Client: Which surface does this nanobody cover? Its target is a dinitrogenase iron-molybdenum cofactor biosynthesis protein from Bacteroidota.

Target: MIAITSTGNTLLAGIDKYFARCSYFLLFNETDGSHIFIENNCRTAKENAGLLAVDMLLKKGVRKVISGEFGMKVKSVLDEKKIQMILISDINKTINDIITLLKGK

Starting binder: EVQLVESGGGLVQTGDSLRLSCAASGSISNIFLTAWFRQAPGKQRELVARVIFDDSIYYADFAKVRFTISRDTAKQTVYLQMSSLRPEDTAVYYCAVLDSAGIYWGQGTQVTVSS

A model of the two together, with the target as the first chain:
Amino acid sequence: MIAITSTGNTLLAGIDKYFARCSYFLLFNETDGSHIFIENNCRTAKENAGLLAVDMLLKKGVRKVISGEFGMKVKSVLDEKKIQMILISDINKTINDIITLLKGK
Amino acid sequence: EVQLVESGGGLVQTGDSLRLSCAASGSISNIFLTAWFRQAPGKQRELVARVIFDDSIYYADFAKVRFTISRDTAKQTVYLQMSSLRPEDTAVYYCAVLDSAGIYWGQGTQVTVSS
Repeated sequence: MIAITSTGNTLLAGIDKYFARCSYFLLFNETDGSHIFIENNCRTAKENAGLLAVDMLLKKGVRKVISGEFGMKVKSVLDEKKIQMILISDINKTINDIITLLKGK
Repeated sequence: EVQLVESGGGLVQTGDSLRLSCAASGSISNIFLTAWFRQAPGKQRELVARVIFDDSIYYADFAKVRFTISRDTAKQTVYLQMSSLRPEDTAVYYCAVLDSAGIYWGQGTQVTVSS
């Protein structure tokens, strides 16, 4: 399972710059090529939003995360949980641009 | 700036094999994914195969048996070994790379399979 931070809940949305405070996650299933958007309910947490988001993603079987940025605290937690981090800094890429490379359509 | 160069295409007969190469030139920071796409005349571009940095591989259904993707990380090169070629494999084959800076596409290499 790959998680991609998203600014919205459609494939036309961009990659969200933030991991812990992103608006949505796209969850891509590497086995069957399906995807689903989930709202990031952790984004409004007063404290430990990043740790909460990592725990939620782990429970969904996420082992790879794509984001525009990762905070220092989040990086250490993701490393500890053996979740691979992929940084994509090109702000002009949509979620669809990434999904197309993963499954073709 | 990164440039991707495909090579190895050509005219072959049904049943033949070809090995396509996609070589990257220039500075590439940490490749996440390399993919092969193809586009036949009058059709949409379609994924053939892709490999990600942990060596996880995906093949389209038409490619699963007859095609093999592989890579040489030291040379920054990805290969597509195509065997048992059929006329319906006739297409321009493109490679694409996703790294931290973005997505890059090659110019494509023509594969033509005659009956």

Consultant: It covers a largely hydrophobic patch formed by the target's strand around Ile86 and the helix carrying Leu101 and Leu102, with Lys64 and Lys93 at the margins. Numbering is sequential along each chain, not by antibody convention. All structures and outcomes here are computed, not measured. Each candidate is compared with the reference, the best design so far, and only improvements carry forward.

Client: Does Phe32Tyr, in the binder's CDR1, damage the interface?

Consultant: No, it likely benefits binding. Phe32 lies against the target's Ile66, Ile86 and Leu102. Tyrosine keeps Ile86, gives up the others, and meets Leu87, hydrogen-bonding to its backbone. That bond may outweigh the losses, which include binder Asp54's salt bridge to target Lys64. This becomes the reference.

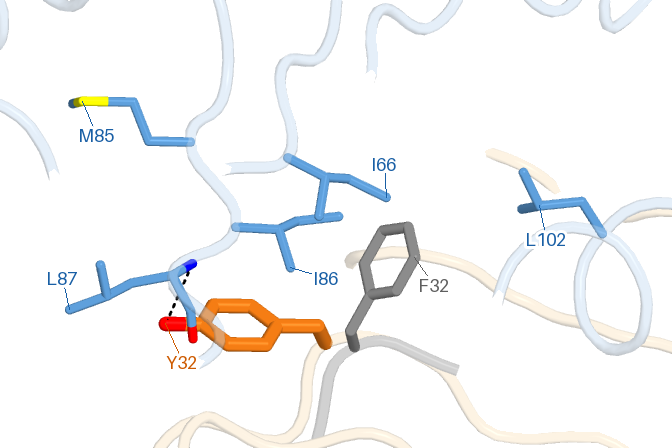
Phe32Tyr near Ile86 and Leu87, with the old side chain gray, the new one orange and target residues blue. Throughout, dashed lines are the polar contacts of just the one model drawn; only those that persist from model to model count as bonds in the text.

Client: I'm thinking about Phe53Tyr in CDR2. Worth it?

Consultant: Probably not; binding is predicted to fall sharply. Phe53 rests against the target's Lys64, Gln84 and Ile86, while the variant cannot be placed reliably. Perhaps the hydroxyl finds no room or partner here.

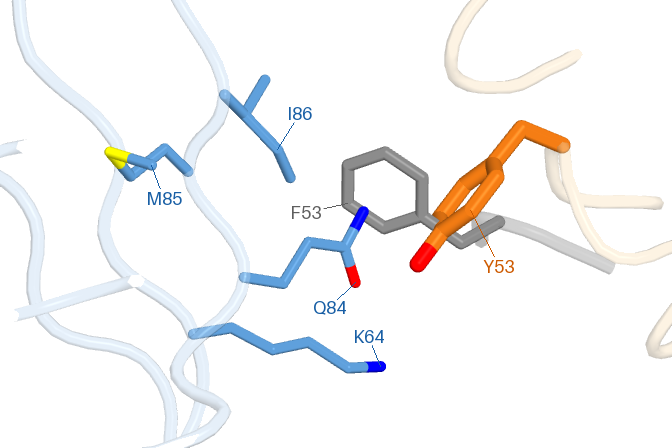
Phe53Tyr beside the target's Lys64, Gln84 and Ile86.

Client: Leu98Pro in CDR3 would impair recognition. True?

Consultant: True, severely, by prediction. Leu98 contacts the target's Ile88, and with proline the binding mode is uncertain. Proline shortens the hydrophobic reach and may distort the loop.

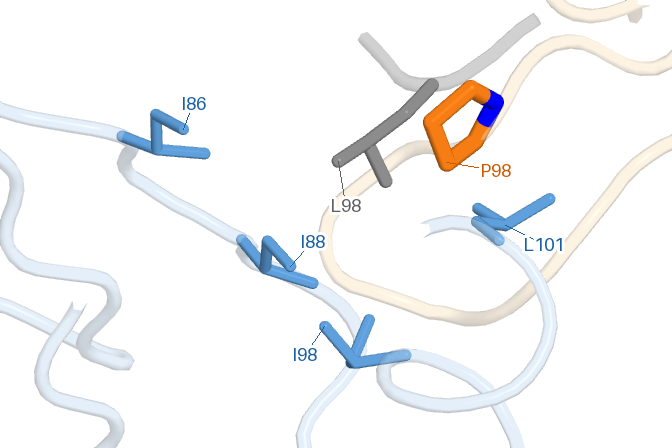
Leu98Pro laid onto the earlier pose, near the target's Ile88 and Leu101.

Client: Does Ser56Gly in CDR2 strengthen or weaken binding?

Consultant: It is predicted to weaken it. Ser56 hydrogen-bonds to the target's Glu30, whereas glycine makes no lasting contact, suggesting a polar side chain is useful here. Binder Leu47 also loses target Lys103.

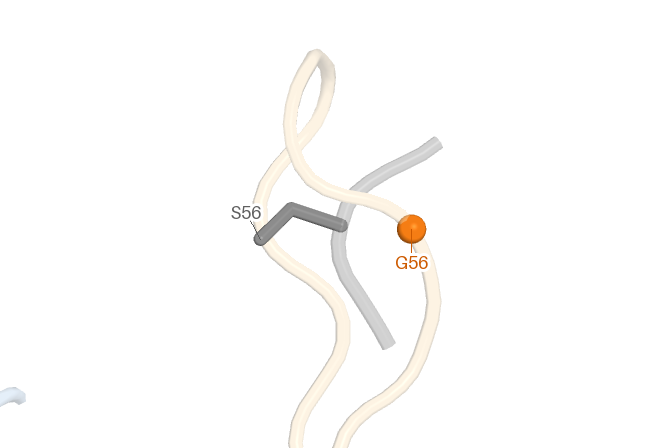
Ser56Gly, with the old binder laid onto the new pose and no target residue close enough to draw.

Client: Would Ile103Phe in CDR3 harm the interface?

Consultant: Yes, binding likely suffers badly. Ile103 nestles against the target's Lys93, Asp97 and Leu101. The variant has no dependable placement, possibly because the ring is too large.

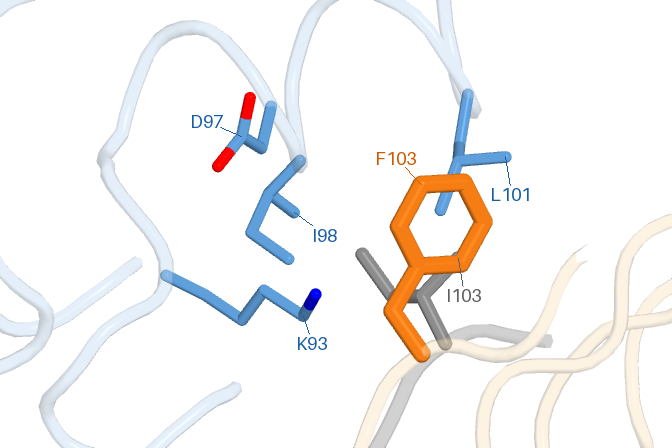
Ile103Phe near the target's Lys93, Asp97 and Leu101.

Client: Are Arg50Tyr and Ser56Asn, together in CDR2, worth making?

Consultant: Probably not; a large loss of binding is predicted. Arg50 touches the target's Leu102 and hydrogen-bonds to its backbone, while Ser56 bonds to target Glu30. The variant's position is unclear, and neither replacement can be blamed individually.

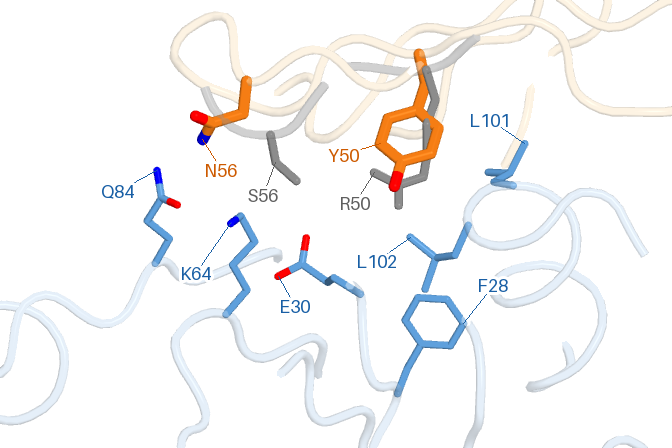
Arg50Tyr and Ser56Asn laid onto the earlier pose, near the target's Glu30 and Leu102.

Client: Is it true that Asp55Ser in CDR2 would impair recognition?

Consultant: No, predicted recognition stays steady. Asp55 only grazes the target's Lys64 and Gln84, and serine still brushes Gln84, so little seems at stake.

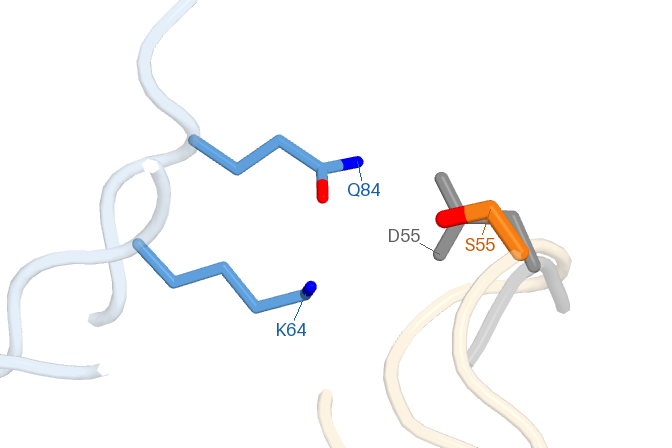
Asp55Ser beside the target's Lys64 and Gln84.

Client: Is binding stronger or weaker with Ile103Tyr?

Consultant: Much weaker, the prediction says. Isoleucine's fit against the target's Lys93, Asp97 and Leu101 gives way to an unresolved arrangement. As with phenylalanine, aromatic bulk may be the problem.

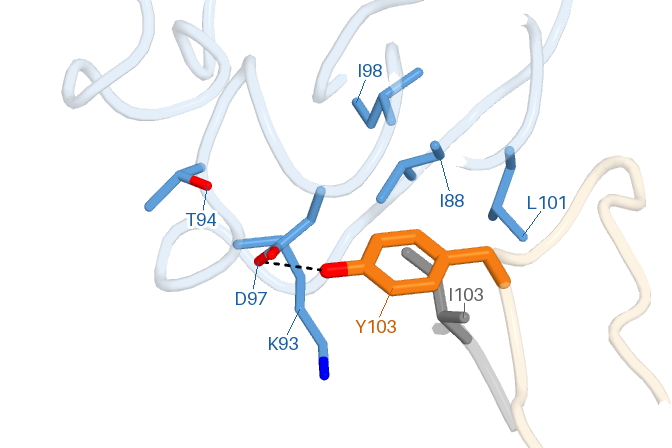
Ile103Tyr near the target's Lys93, Asp97 and Leu101.

Client: Can you tell me whether Gly102Asp in CDR3 damages the interface?

Consultant: It likely helps binding instead. Glycine has no persistent contact, while aspartate forms a salt bridge with the target's Lys93. That attraction apparently outweighs repulsion from the target's nearby Asp90. This is the new reference.

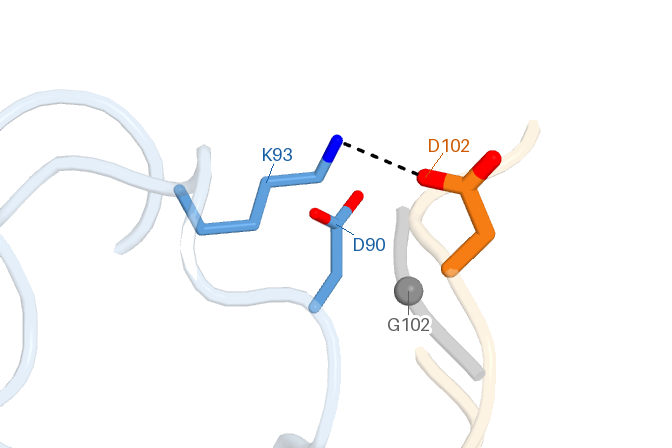
Gly102Asp beside the target's Asp90 and Lys93.

Client: Would Asp55Phe be worthwhile?

Consultant: Probably not; predicted binding drops steeply. In this reference Asp55 forms a salt bridge with the target's Lys64, and the variant cannot be positioned with confidence. Since serine is tolerated earlier, hydrophobic bulk may matter more than the lost charge.

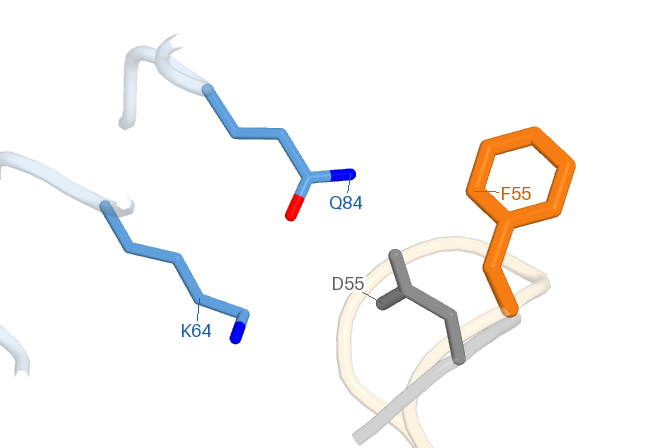
Asp55Phe near the target's Lys64 and Gln84.

Client: Ser100Ala in CDR3 would impair recognition. Is that so?

Consultant: No, recognition is expected to hold. Both residues hydrogen-bond to the target's Ser89 through their backbone, so the binder's hydroxyl seems dispensable.

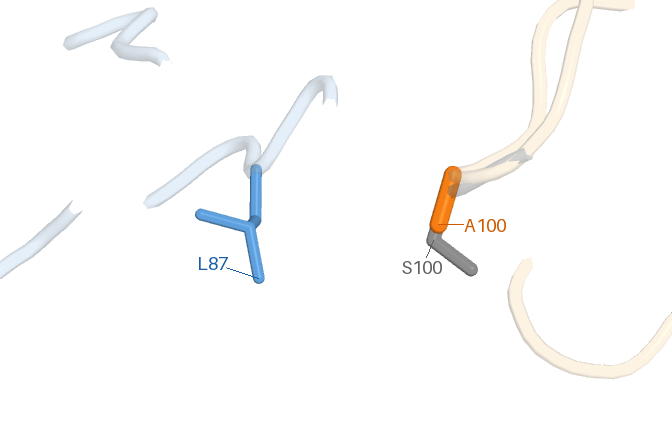
Ser100Ala near the target's Leu87.

Client: Does Tyr32Val strengthen or weaken binding?

Consultant: It is predicted to weaken it greatly. Valine still touches the target's Ile86 but cannot supply tyrosine's hydrogen bond to Leu87. Binder Phe53 and Asp55 also lose target Lys64, and extra contacts from binder Leu98 evidently do not compensate.

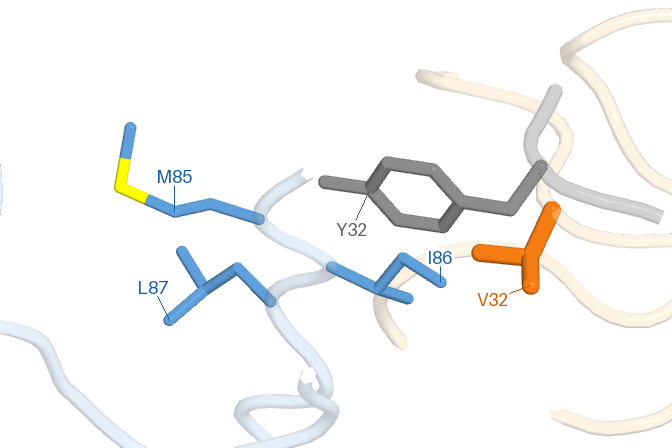
Tyr32Val beside the target's Ile86 and Leu87.

Client: Does Ser56Asp hurt the interface?

Consultant: No, binding likely benefits. The hydrogen bond to the target's Glu30 goes, and aspartate instead leans on target Lys64, taking over the salt bridge from binder Asp55. That pairing seems to outweigh having Glu30's like charge nearby. This candidate becomes the reference.

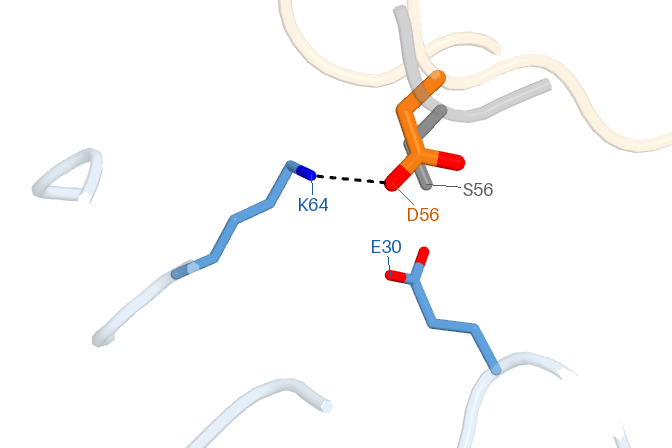
Ser56Asp with the target's Glu30 and Lys64.

Client: I'm considering Tyr32Leu. Worth it?

Consultant: Probably not; binding is predicted to fall a long way. Like valine, leucine keeps the target's Ile86 but loses the bond to Leu87, and binder Phe53 again loses target Lys64. Hydrophobicity alone appears insufficient.

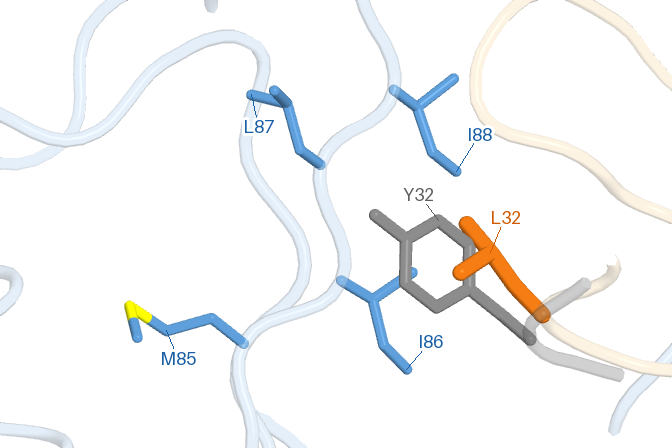
Tyr32Leu beside the target's Ile86 and Leu87.

Client: Ile52Trp in CDR2, combined with Ala96Pro at the base of CDR3, would impair recognition. True?

Consultant: Not true; predicted recognition improves. Ile52 touches only the target's Lys64, whereas tryptophan also spreads over Ile2, Ile86 and Leu102. Proline firms up alanine's glancing contact with target Leu101. Among other shifts, binder Asp54 regains its salt bridge to Lys64, and binder Tyr58 reaches target Gly104. The credit cannot be divided, and both replacements enter the reference.

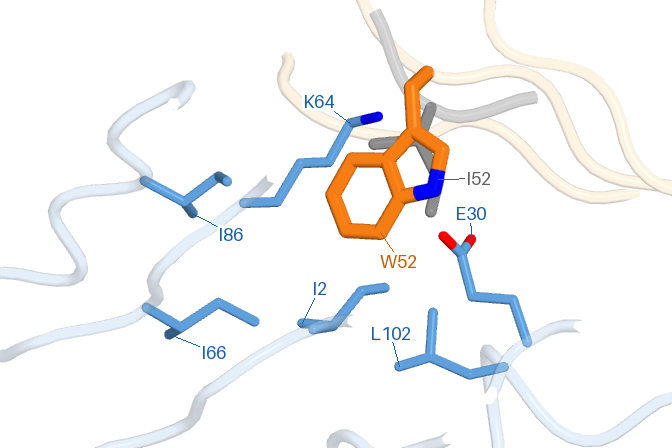
Ile52Trp among the target's Ile2, Lys64, Ile86 and Leu102.

Client: Which way does Trp52Leu move binding?

Consultant: It is predicted to weaken it considerably. Leucine retains only the target's Lys64, leaving Ile2, Ile86 and Leu102. With Pro96 still present, this suggests the broad ring matters, though proline's own contribution remains unknown.

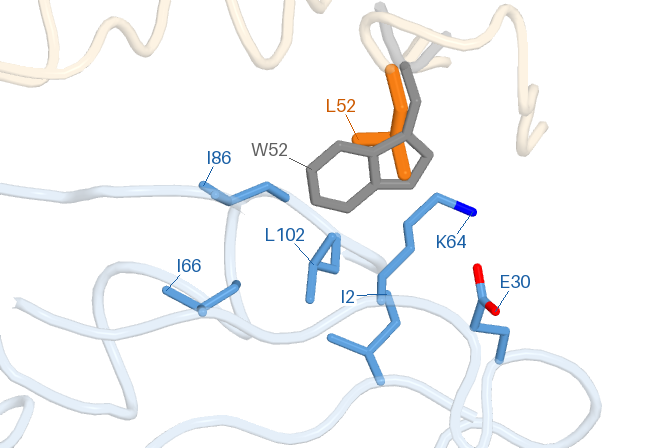
Trp52Leu among the target's Ile2, Lys64, Ile86 and Leu102.

Client: Would Asp99Ser in CDR3 damage the interface?

Consultant: No, binding likely holds. Either residue merely skims the target's Ile88. Contacts appear elsewhere, including a hydrogen bond from binder Trp52 to target Glu30, but bring no clear predicted gain.

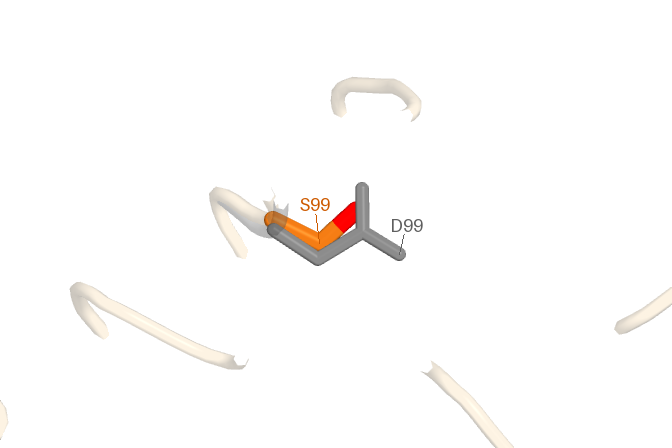
Asp99Ser, with no target residue close enough to draw.

Client: Is Tyr58Asn in CDR2 worth making?

Consultant: Probably not; binding is predicted to fall. Tyr58 lies against the target's Gly104, while asparagine only brushes Glu30. Binder Leu47 gains a backbone hydrogen bond with Gly104, apparently too little to make up for the ring.

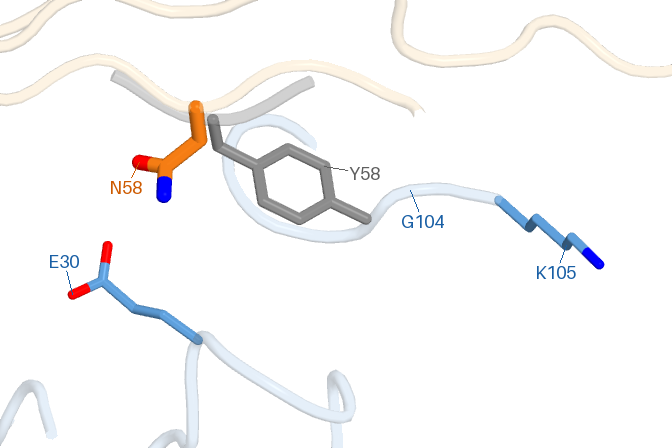
Tyr58Asn near the target's Glu30 and Gly104.

Client: Which design comes out best overall?

Consultant: The one carrying Phe32Tyr, Ile52Trp, Ser56Asp, Ala96Pro and Gly102Asp. It is predicted to bind far better than the start, with a confidently modelled interface.

Final binder: EVQLVESGGGLVQTGDSLRLSCAASGSISNIYLTAWFRQAPGKQRELVARVWFDDDIYYADFAKVRFTISRDTAKQTVYLQMSSLRPEDTAVYYCPVLDSADIYWGQGTQVTVSS

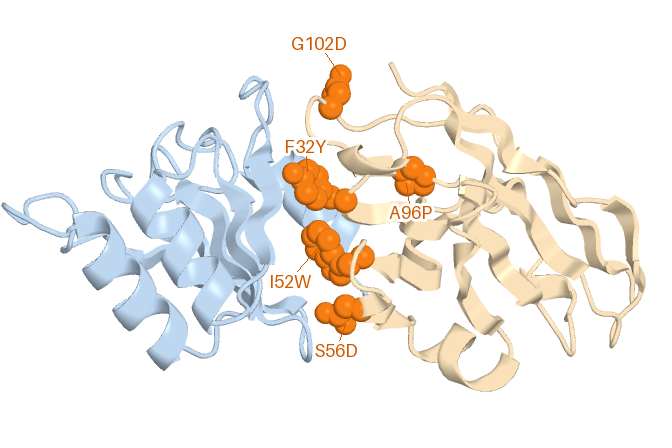
The whole final complex, with the target pale blue, the binder pale orange and the changed side chains as orange spheres.

Client: So what does this target want from a binder?

Consultant: The predictions favor aromatic cover around the target's Ile86: binder Tyr32, which also bonds to the Leu87 backbone, a broad Trp52, and Phe53 without a hydroxyl. They favor aliphatic side chains at binder 98 and 103, against target Ile88 and Leu101, and keeping Tyr58 against target Gly104. At the margins, aspartates at binder 56 and 102 suit the target's Lys64 and Lys93. Binder Arg50 and Pro96 also make contacts, though neither is tested alone.

Binder positions 55, 99 and 100 accept the small replacements tried without predicted gain. The predictions argue against aliphatic side chains at 32, shrinking 52 or 58, glycine at 56, proline at 98, and aromatic bulk at 55 or 103.